Biochemist: The target is a DUF4256 domain-containing protein from Facklamia hominis, possibly just one domain of it: MKVLAGETWPFAGLILLDCYQKAPKERESLCYDQTARLGRKKFPPVSSVLEELAHLGSDLLTPDQYLAIQALLPLDEKGSSWLLTPPAIRELGGALFGDYRYQTSFIYHNGTESYYKERGFRTYLLLTDWPKP

The starting nanobody, numbered sequentially along its chain, is: QVQLQESGGGLVQAGGSLRLSCAASGNTSGIDGMGWYRQAPGKEREFVAGIFDSGSAFYADSVKGRFTISRDNAKNTVYLQMNSLKPEDTAVYYCAVDDDYDSGSRSEPDYWGQGTQVTVSS

Co-folded model of the target and the binder:
Amino acid sequence: MKVLAGETWPFAGLILLDCYQKAPKERESLCYDQTARLGRKKFPPVSSVLEELAHLGSDLLTPDQYLAIQALLPLDEKGSSWLLTPPAIRELGGALFGDYRYQTSFIYHNGTESYYKERGFRTYLLLTDWPKP
Amino acid sequence: QVQLQESGGGLVQAGGSLRLSCAASGNTSGIDGMGWYRQAPGKEREFVAGIFDSGSAFYADSVKGRFTISRDNAKNTVYLQMNSLKPEDTAVYYCAVDDDYDSGSRSEPDYWGQGTQVTVSS
Repeated sequence: MKVLAGETWPFAGLILLDCYQKAPKERESLCYDQTARLGRKKFPPVSSVLEELAHLGSDLLTPDQYLAIQALLPLDEKGSSWLLTPPAIRELGGALFGDYRYQTSFIYHNGTESYYKERGFRTYLLLTDWPKP
Repeated sequence: QVQLQESGGGLVQAGGSLRLSCAASGNTSGIDGMGWYRQAPGKEREFVAGIFDSGSAFYADSVKGRFTISRDNAKNTVYLQMNSLKPEDTAVYYCAVDDDYDSGSRSEPDYWGQGTQVTVSS
């Protein structure tokens, strides 16, 4: 975990971010959310990314937040991370993930029921708003 | 291509134990999920237990506490230790594996074994 902030910053203040190089085992091979999990017949897991987030009390990065962080600190040079997916995409059965290859950040899509052994998720907590008058 | 070789099925009395094995061969470098399904006569095939490359294991409610799944990644082999067997566990048990890929939208695992009969007598 690291405390981060930047010049152009798509967060309300300082964040505490998961900066692991390799995702913990319990975060890999999960599909996106409970609805996808319950509809899945292929190796139906007991949890999903959004269910784990609810348990942890933390948030997924949006694509814009992920790109901003990757400009400061490349996170997913060997793995990938699920990202907070816009409702319009989710309602059509899709979800977003990202990685970092060729010194470039990428945003991809897959079905909400998909999983991959080198795809986890990153969480952040907003520590406090910046001090202001 | 992946080939699956199952073993360990048979006839056992209620309360007894069996250990199933399934060895994967061929192009195994992409395997992520490995596990077991079963199908009793006249019923749909159902999930029993699975284990990911990471070692994370998961079970159907009907077998929790009685069955234990494990894997030996060096041998590409998955095991199912079945304890406290009941007549309701009688079924053909199928080994199944899933490839390591970003598209998991399919409803069934990619590769299946031939199945091995487990019969639990009262």

How does it sit?

Structural biologist: Every structure and outcome here is a computed prediction, untested by experiment. The binder's framework residues Y37 and F47, CDR2 residue F58 and CDR3 residues D98 and P109 gather around the target loop bearing K42, F43 and P44. Other CDR residues reach target K25, S29 and the loop from E113 to K117. This design is our first reference.

Biochemist: Binder F52, in CDR2, rests against target S29 and Y115. True or false: F52Q changes predicted binding very little.

Structural biologist: False; it deteriorates, and no reliable pose emerges. In this setting, glutamine may not make up for the ring's packing.

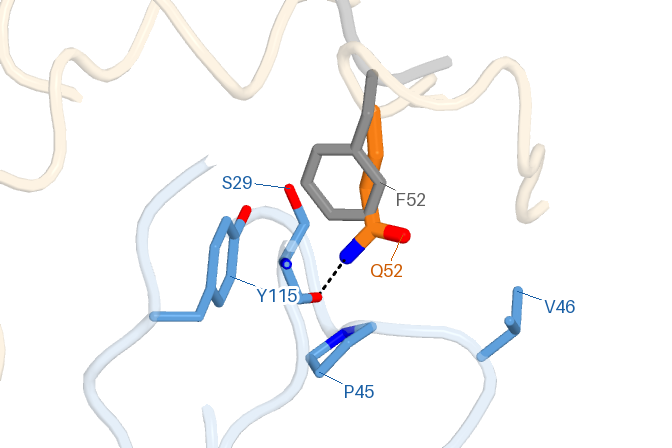
F52Q near target S29 and Y115, with the old side chain gray, the new one orange and target residues blue. Only one of the repeated predictions is pictured each time, with dashes for its possible hydrogen bonds; only those that persist from model to model count as bonds in the text.

Biochemist: Binder D32, in CDR1, hydrogen-bonds to target S29 and the K117 backbone, and touches Y115 and K117. Is predicted binding gained or reduced with D32W?

Structural biologist: Greatly reduced, with no dependable placement. A bulky indole probably cannot reproduce those short polar contacts.

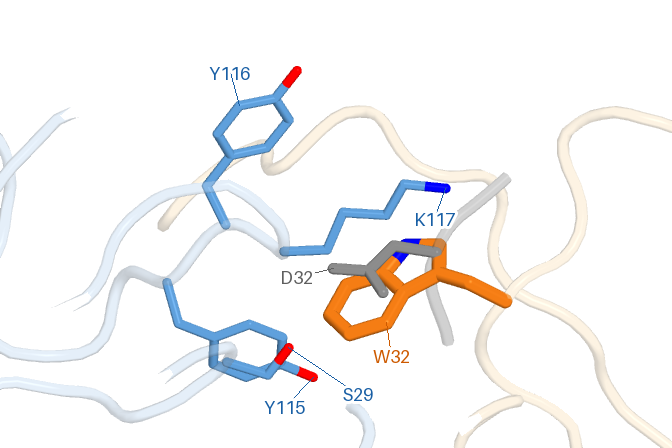
D32W with target S29, Y115 and K117.

Biochemist: Binder G33 and G35, in CDR1, graze target F43. D98 contacts F43, salt-bridges K42 and hydrogen-bonds to Y115. Does G33S/G35N/D98E weaken modelled binding?

Structural biologist: Yes, severely, leaving the pose uncertain. Glutamate keeps the charge, so its extra length or crowding at the glycines could be responsible.

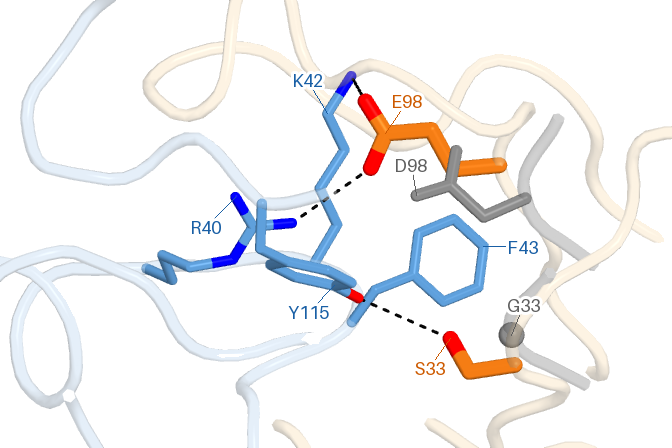
D98E and G33S with target K42, F43 and Y115.

Biochemist: Binder V97, in CDR3, only brushes target F43. Evaluate the effect of V97I on predicted affinity.

Structural biologist: It decreases. There is no trustworthy pose to show why one extra carbon matters.

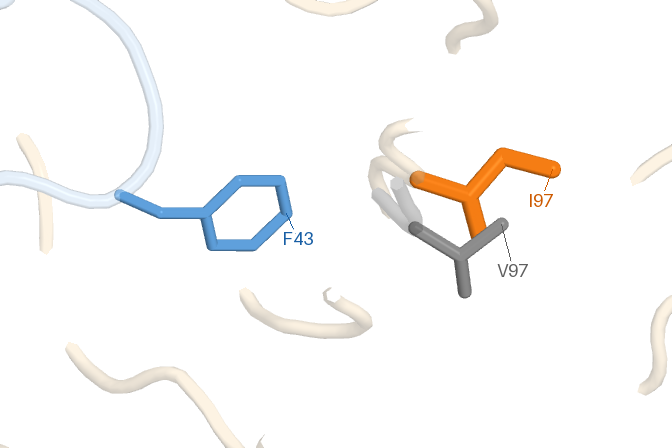
V97I beside target F43.

Biochemist: Binder P109 lies against target K42 and F43, while G35, S56 and R106 skim F43, K25 and K42 respectively. True or false: G35N/S56V/R106K/P109R hardly alters computed binding.

Structural biologist: False; it deteriorates sharply, without a settled pose. Arginine at 109 might repel target K42, though any of the changes could contribute.

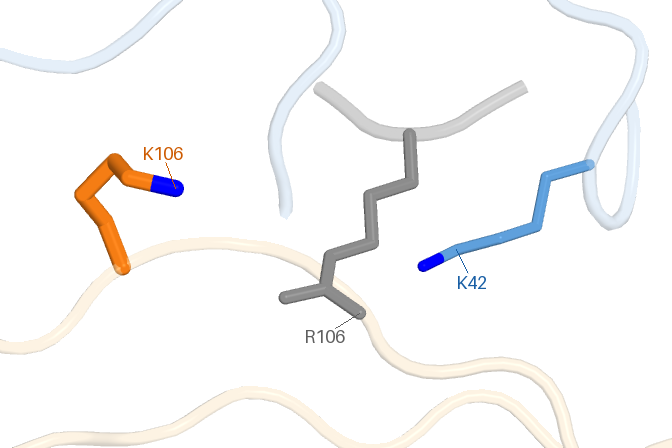
R106K near target K42, overlaid on the reference pose.

Biochemist: Next, D32I/F52L/S54A/S107L. Binder D32 and F52 both meet target S29 and Y115, S54 touches K25 and bonds to it through its backbone, and S107 grazes K41 and K42. Is predicted binding gained or reduced?

Structural biologist: Much reduced, and the model cannot place the binder reliably. Losing D32's hydrogen bonds is a plausible cause, but is not isolated.

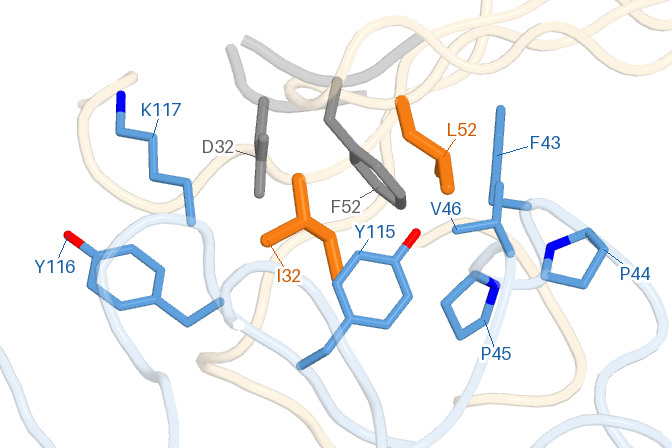
D32I and F52L with target F43, Y115 and K117.

Biochemist: Binder S54 contacts target K25, while G33, S56 and S107 lightly touch F43, K25 and the K41–K42 pair respectively. Does G33I/S54D/S56F/S107N weaken modelled binding?

Structural biologist: No, it strengthens it, and this variant becomes the reference. I33 packs against target F43, D54 salt-bridges K25, and F56 leans on that lysine; N107 stays peripheral. Binder D53 now salt-bridges K117, Y37 packs against F43 and Y101 bonds to R40, although D32 loses its earlier contacts with K117. Charge pairing and added nonpolar contact probably share the credit.

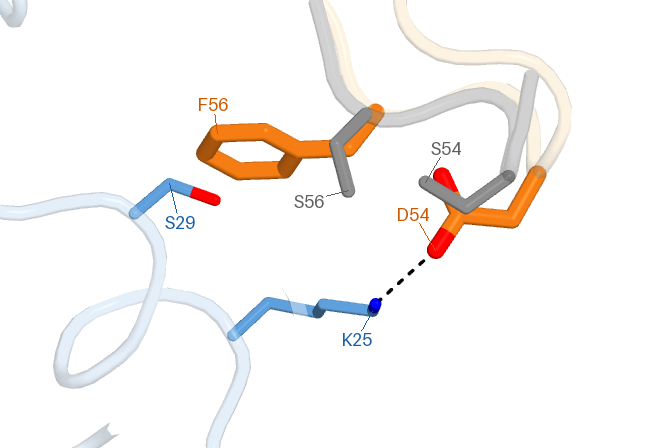
S54D and S56F with target K25 and S29, the old binder overlaid on the new pose.

Biochemist: Binder D53, D54 and D98 pair with target K117, K25 and K42 respectively, and F58 covers F43 and V46. Evaluate the effect of D53Y/D54G/F58E/D98N on predicted affinity.

Structural biologist: It falls steeply, with no credible pose. The variant strips the lysines of their partners and brings charge to a nonpolar patch, and either could be costly.

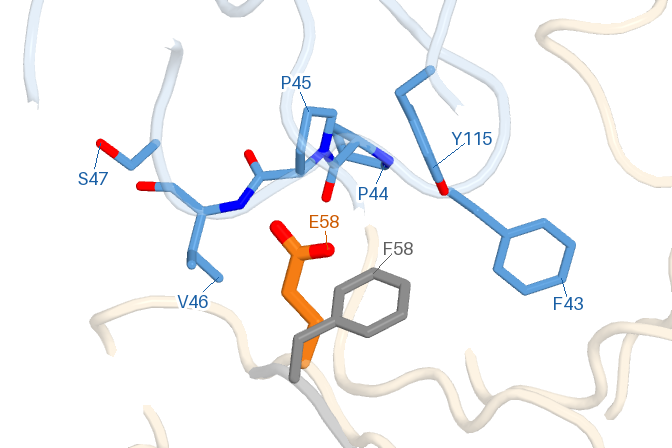
F58E near target F43 and V46, overlaid on the reference pose.

Biochemist: Binder D32 now salt-bridges target K117. Y101, in CDR3, packs against Y115 and Y116 and bonds to R40 and K117. G50 skims F43, and N107 skims K41 and K42. True or false: D32G/G50L/Y101E/N107W makes little difference to computed binding.

Structural biologist: False; it deteriorates badly, and the pose is unresolved. Glutamate may suit the tyrosines poorly, while the added bulk or lost salt bridge could also matter.

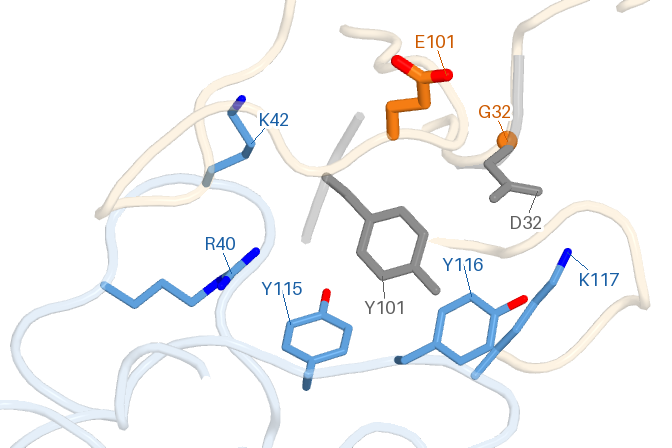
Y101E and D32G near target Y115, Y116 and K117, overlaid on the reference pose.

Biochemist: Binder I33 sits against target F43, G50 just reaches it, and S105 touches E113. Is predicted binding gained or reduced with I33S/G50Y/S105V?

Structural biologist: Heavily reduced, with no convincing placement. Serine offers F43 less surface, and tyrosine may not fit where glycine sits.

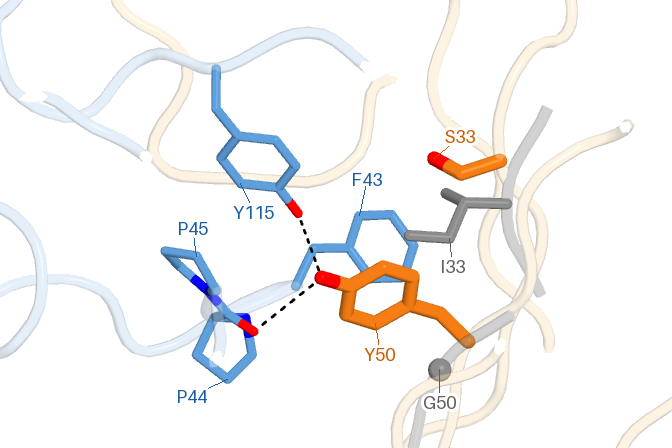
G50Y and I33S with target F43, P44 and Y115.

Biochemist: In this reference, binder F52 contacts target S29, Y115 and K117. Does F52Q weaken modelled binding here?

Structural biologist: No, it strengthens it, and we carry it forward. Q52 hydrogen-bonds to target S29. The same change hurts the starting design, so context matters: perhaps I33 and F56 now supply enough packing for a polar side chain to pay off.

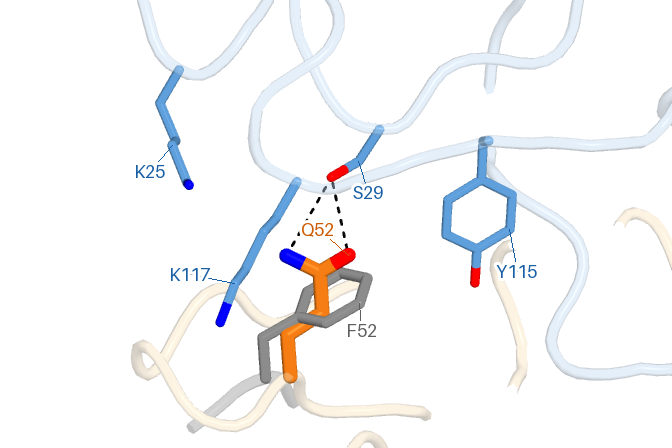
F52Q with target S29, Y115 and K117.

Biochemist: Binder G50 grazes target F43, Q52 bonds to S29, F56 packs against K25 and S29, and D98 pairs with K42. Evaluate the effect of G50I/Q52G/F56W/D98Q on predicted affinity.

Structural biologist: It drops markedly, and no clear pose remains. Glutamine cannot form the salt bridge and glycine lacks the bonding side chain, though crowding is possible too.

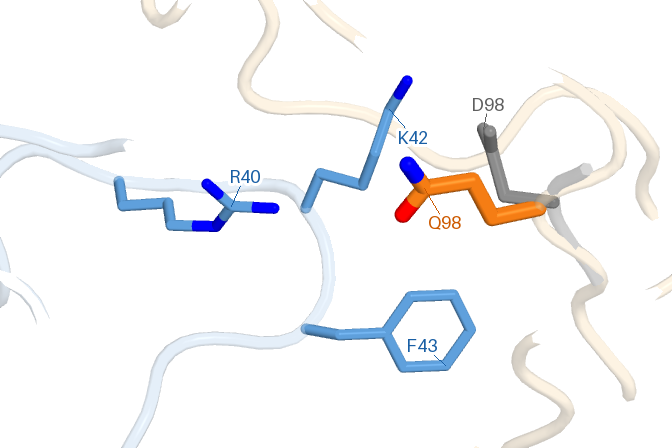
D98Q near target K42 and F43, overlaid on the reference pose.

Biochemist: Binder I33 packs against target F43. In CDR3, S103 has no steady contact and E108 brushes K41 and K42. True or false: I33M/S103R/E108N barely affects computed binding.

Structural biologist: False; it deteriorates. M33 reaches target F43 and Y115, R103 grazes N110, and N108 grazes K42. Binder F58 trades F43 for Y115, and P109 loses K42. Disturbed packing, or a more positive loop near the lysines, may explain it.

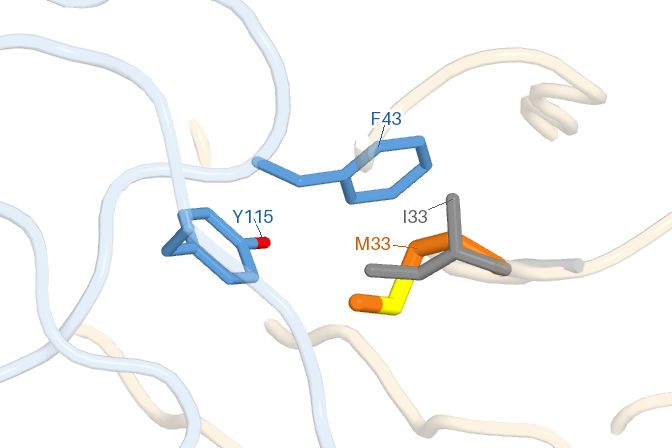
I33M with target F43 and Y115.

Biochemist: Binder F56, in CDR2, lies against target K25 and S29. Is predicted binding gained or reduced with F56S alone?

Structural biologist: Reduced. Serine only just reaches K25. This isolates the ring's contribution, which probably comes from covering S29 and the lysine's hydrocarbon stem.

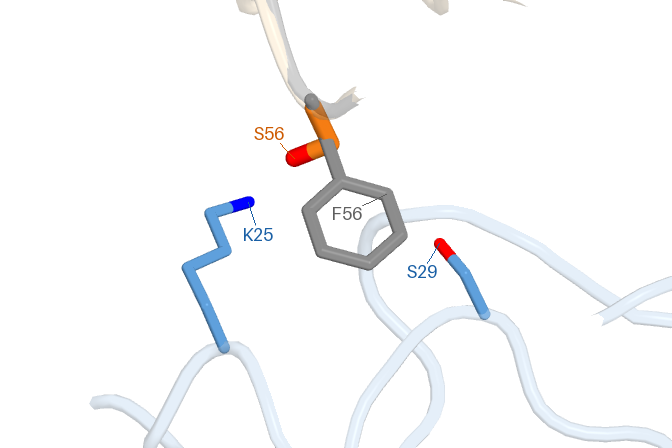
F56S with target K25 and S29.

Biochemist: Binder G30, in CDR1, has no steady contact. Y101 packs against target Y115 and Y116, with a backbone bond to R40, and D110 skims K42. Does G30S/Y101L/D110R weaken modelled binding?

Structural biologist: No, it strengthens it, giving a new reference. L101 keeps the R40 bond and packs against target F43 and Y115. Binder S103's backbone now bonds to K42, and N107 bonds to the G39 and K41 backbone. Leucine may let CDR3 settle closer, but S30 and R110, though lacking steady contacts, could help indirectly.

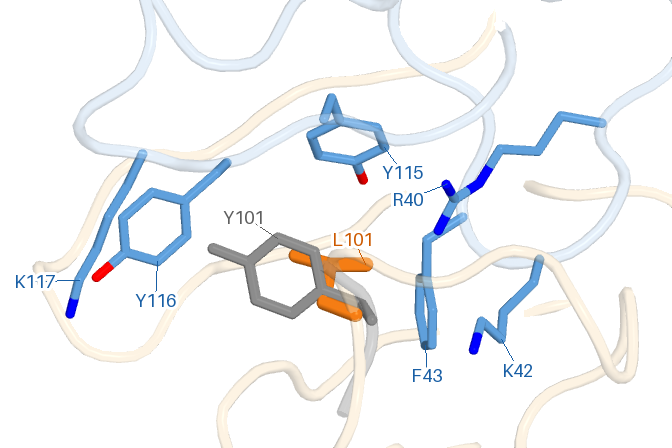
Y101L with target R40, F43, Y115 and Y116.

Biochemist: Binder D54 pairs with target K25 and touches K117, L101 contacts R40, F43 and Y115, and N107 bonds to the backbone of G39, K41 and K42. Evaluate the effect of D54S/L101D/N107S on predicted affinity.

Structural biologist: It decreases greatly. S54 and S107 merely brush the lysines, and D101 retains only Y115. The salt bridge, F43 packing and hydrogen bonds vanish together, so the cost cannot be apportioned.

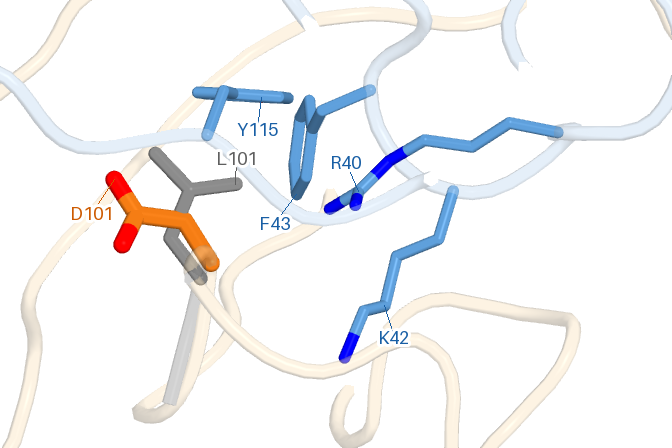
L101D with target R40, F43 and Y115.

Biochemist: Binder G35 grazes target F43, D54 pairs with K25, and P109 rests on K42 and F43. True or false: G35S/D54P/P109R changes predicted binding very little.

Structural biologist: False; it deteriorates sharply, with no reliable pose. Proline at 54 removes an acid and may distort CDR2, while arginine could repel target K42.

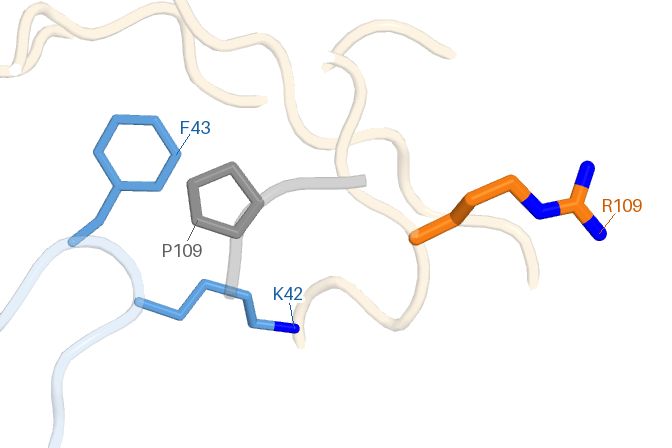
P109R near target K42 and F43, overlaid on the reference pose.

Biochemist: Which design comes out best overall?

Structural biologist: The one carrying G30S/G33I/F52Q/S54D/S56F/Y101L/S107N/D110R, predicted to bind far better than the start, with a confidently modelled interface: QVQLQESGGGLVQAGGSLRLSCAASGNTSSIDIMGWYRQAPGKEREFVAGIQDDGFAFYADSVKGRFTISRDNAKNTVYLQMNSLKPEDTAVYYCAVDDDLDSGSRNEPRYWGQGTQVTVSS

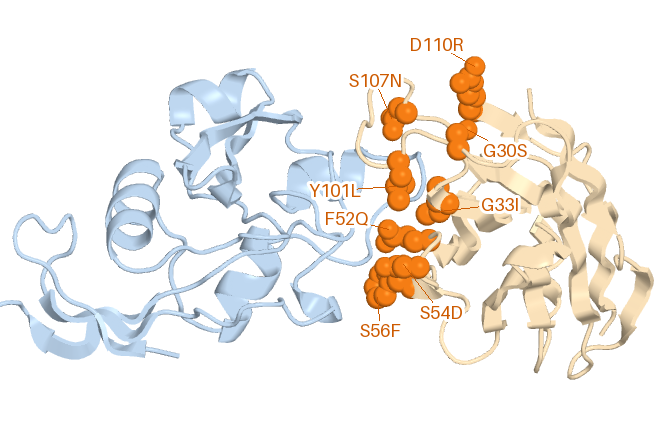
The whole final complex, target pale blue and binder pale orange, with side chains that differ from the start as orange spheres.

Biochemist: What does this target want from a binder?

Structural biologist: The predictions favor nonpolar and aromatic side chains around target F43, supplied by binder I33, Y37, F47, F58, L101 and P109. Around that core they favor acids: binder D54, D98, D53 and D102 pair with target K25, K42, K117 and R119 respectively. Target S29 suits a ring at binder position 56 and, once the surrounding packing is present, glutamine at 52. Binder N107 and D102 add hydrogen bonds to the target's loop backbones.

They disfavor tryptophan at binder position 32, isoleucine at 97 and serine at 56. With less certainty, because those changes come in groups, avoid enlarging G35 or G50, removing the paired acids, or putting charged side chains against target F43.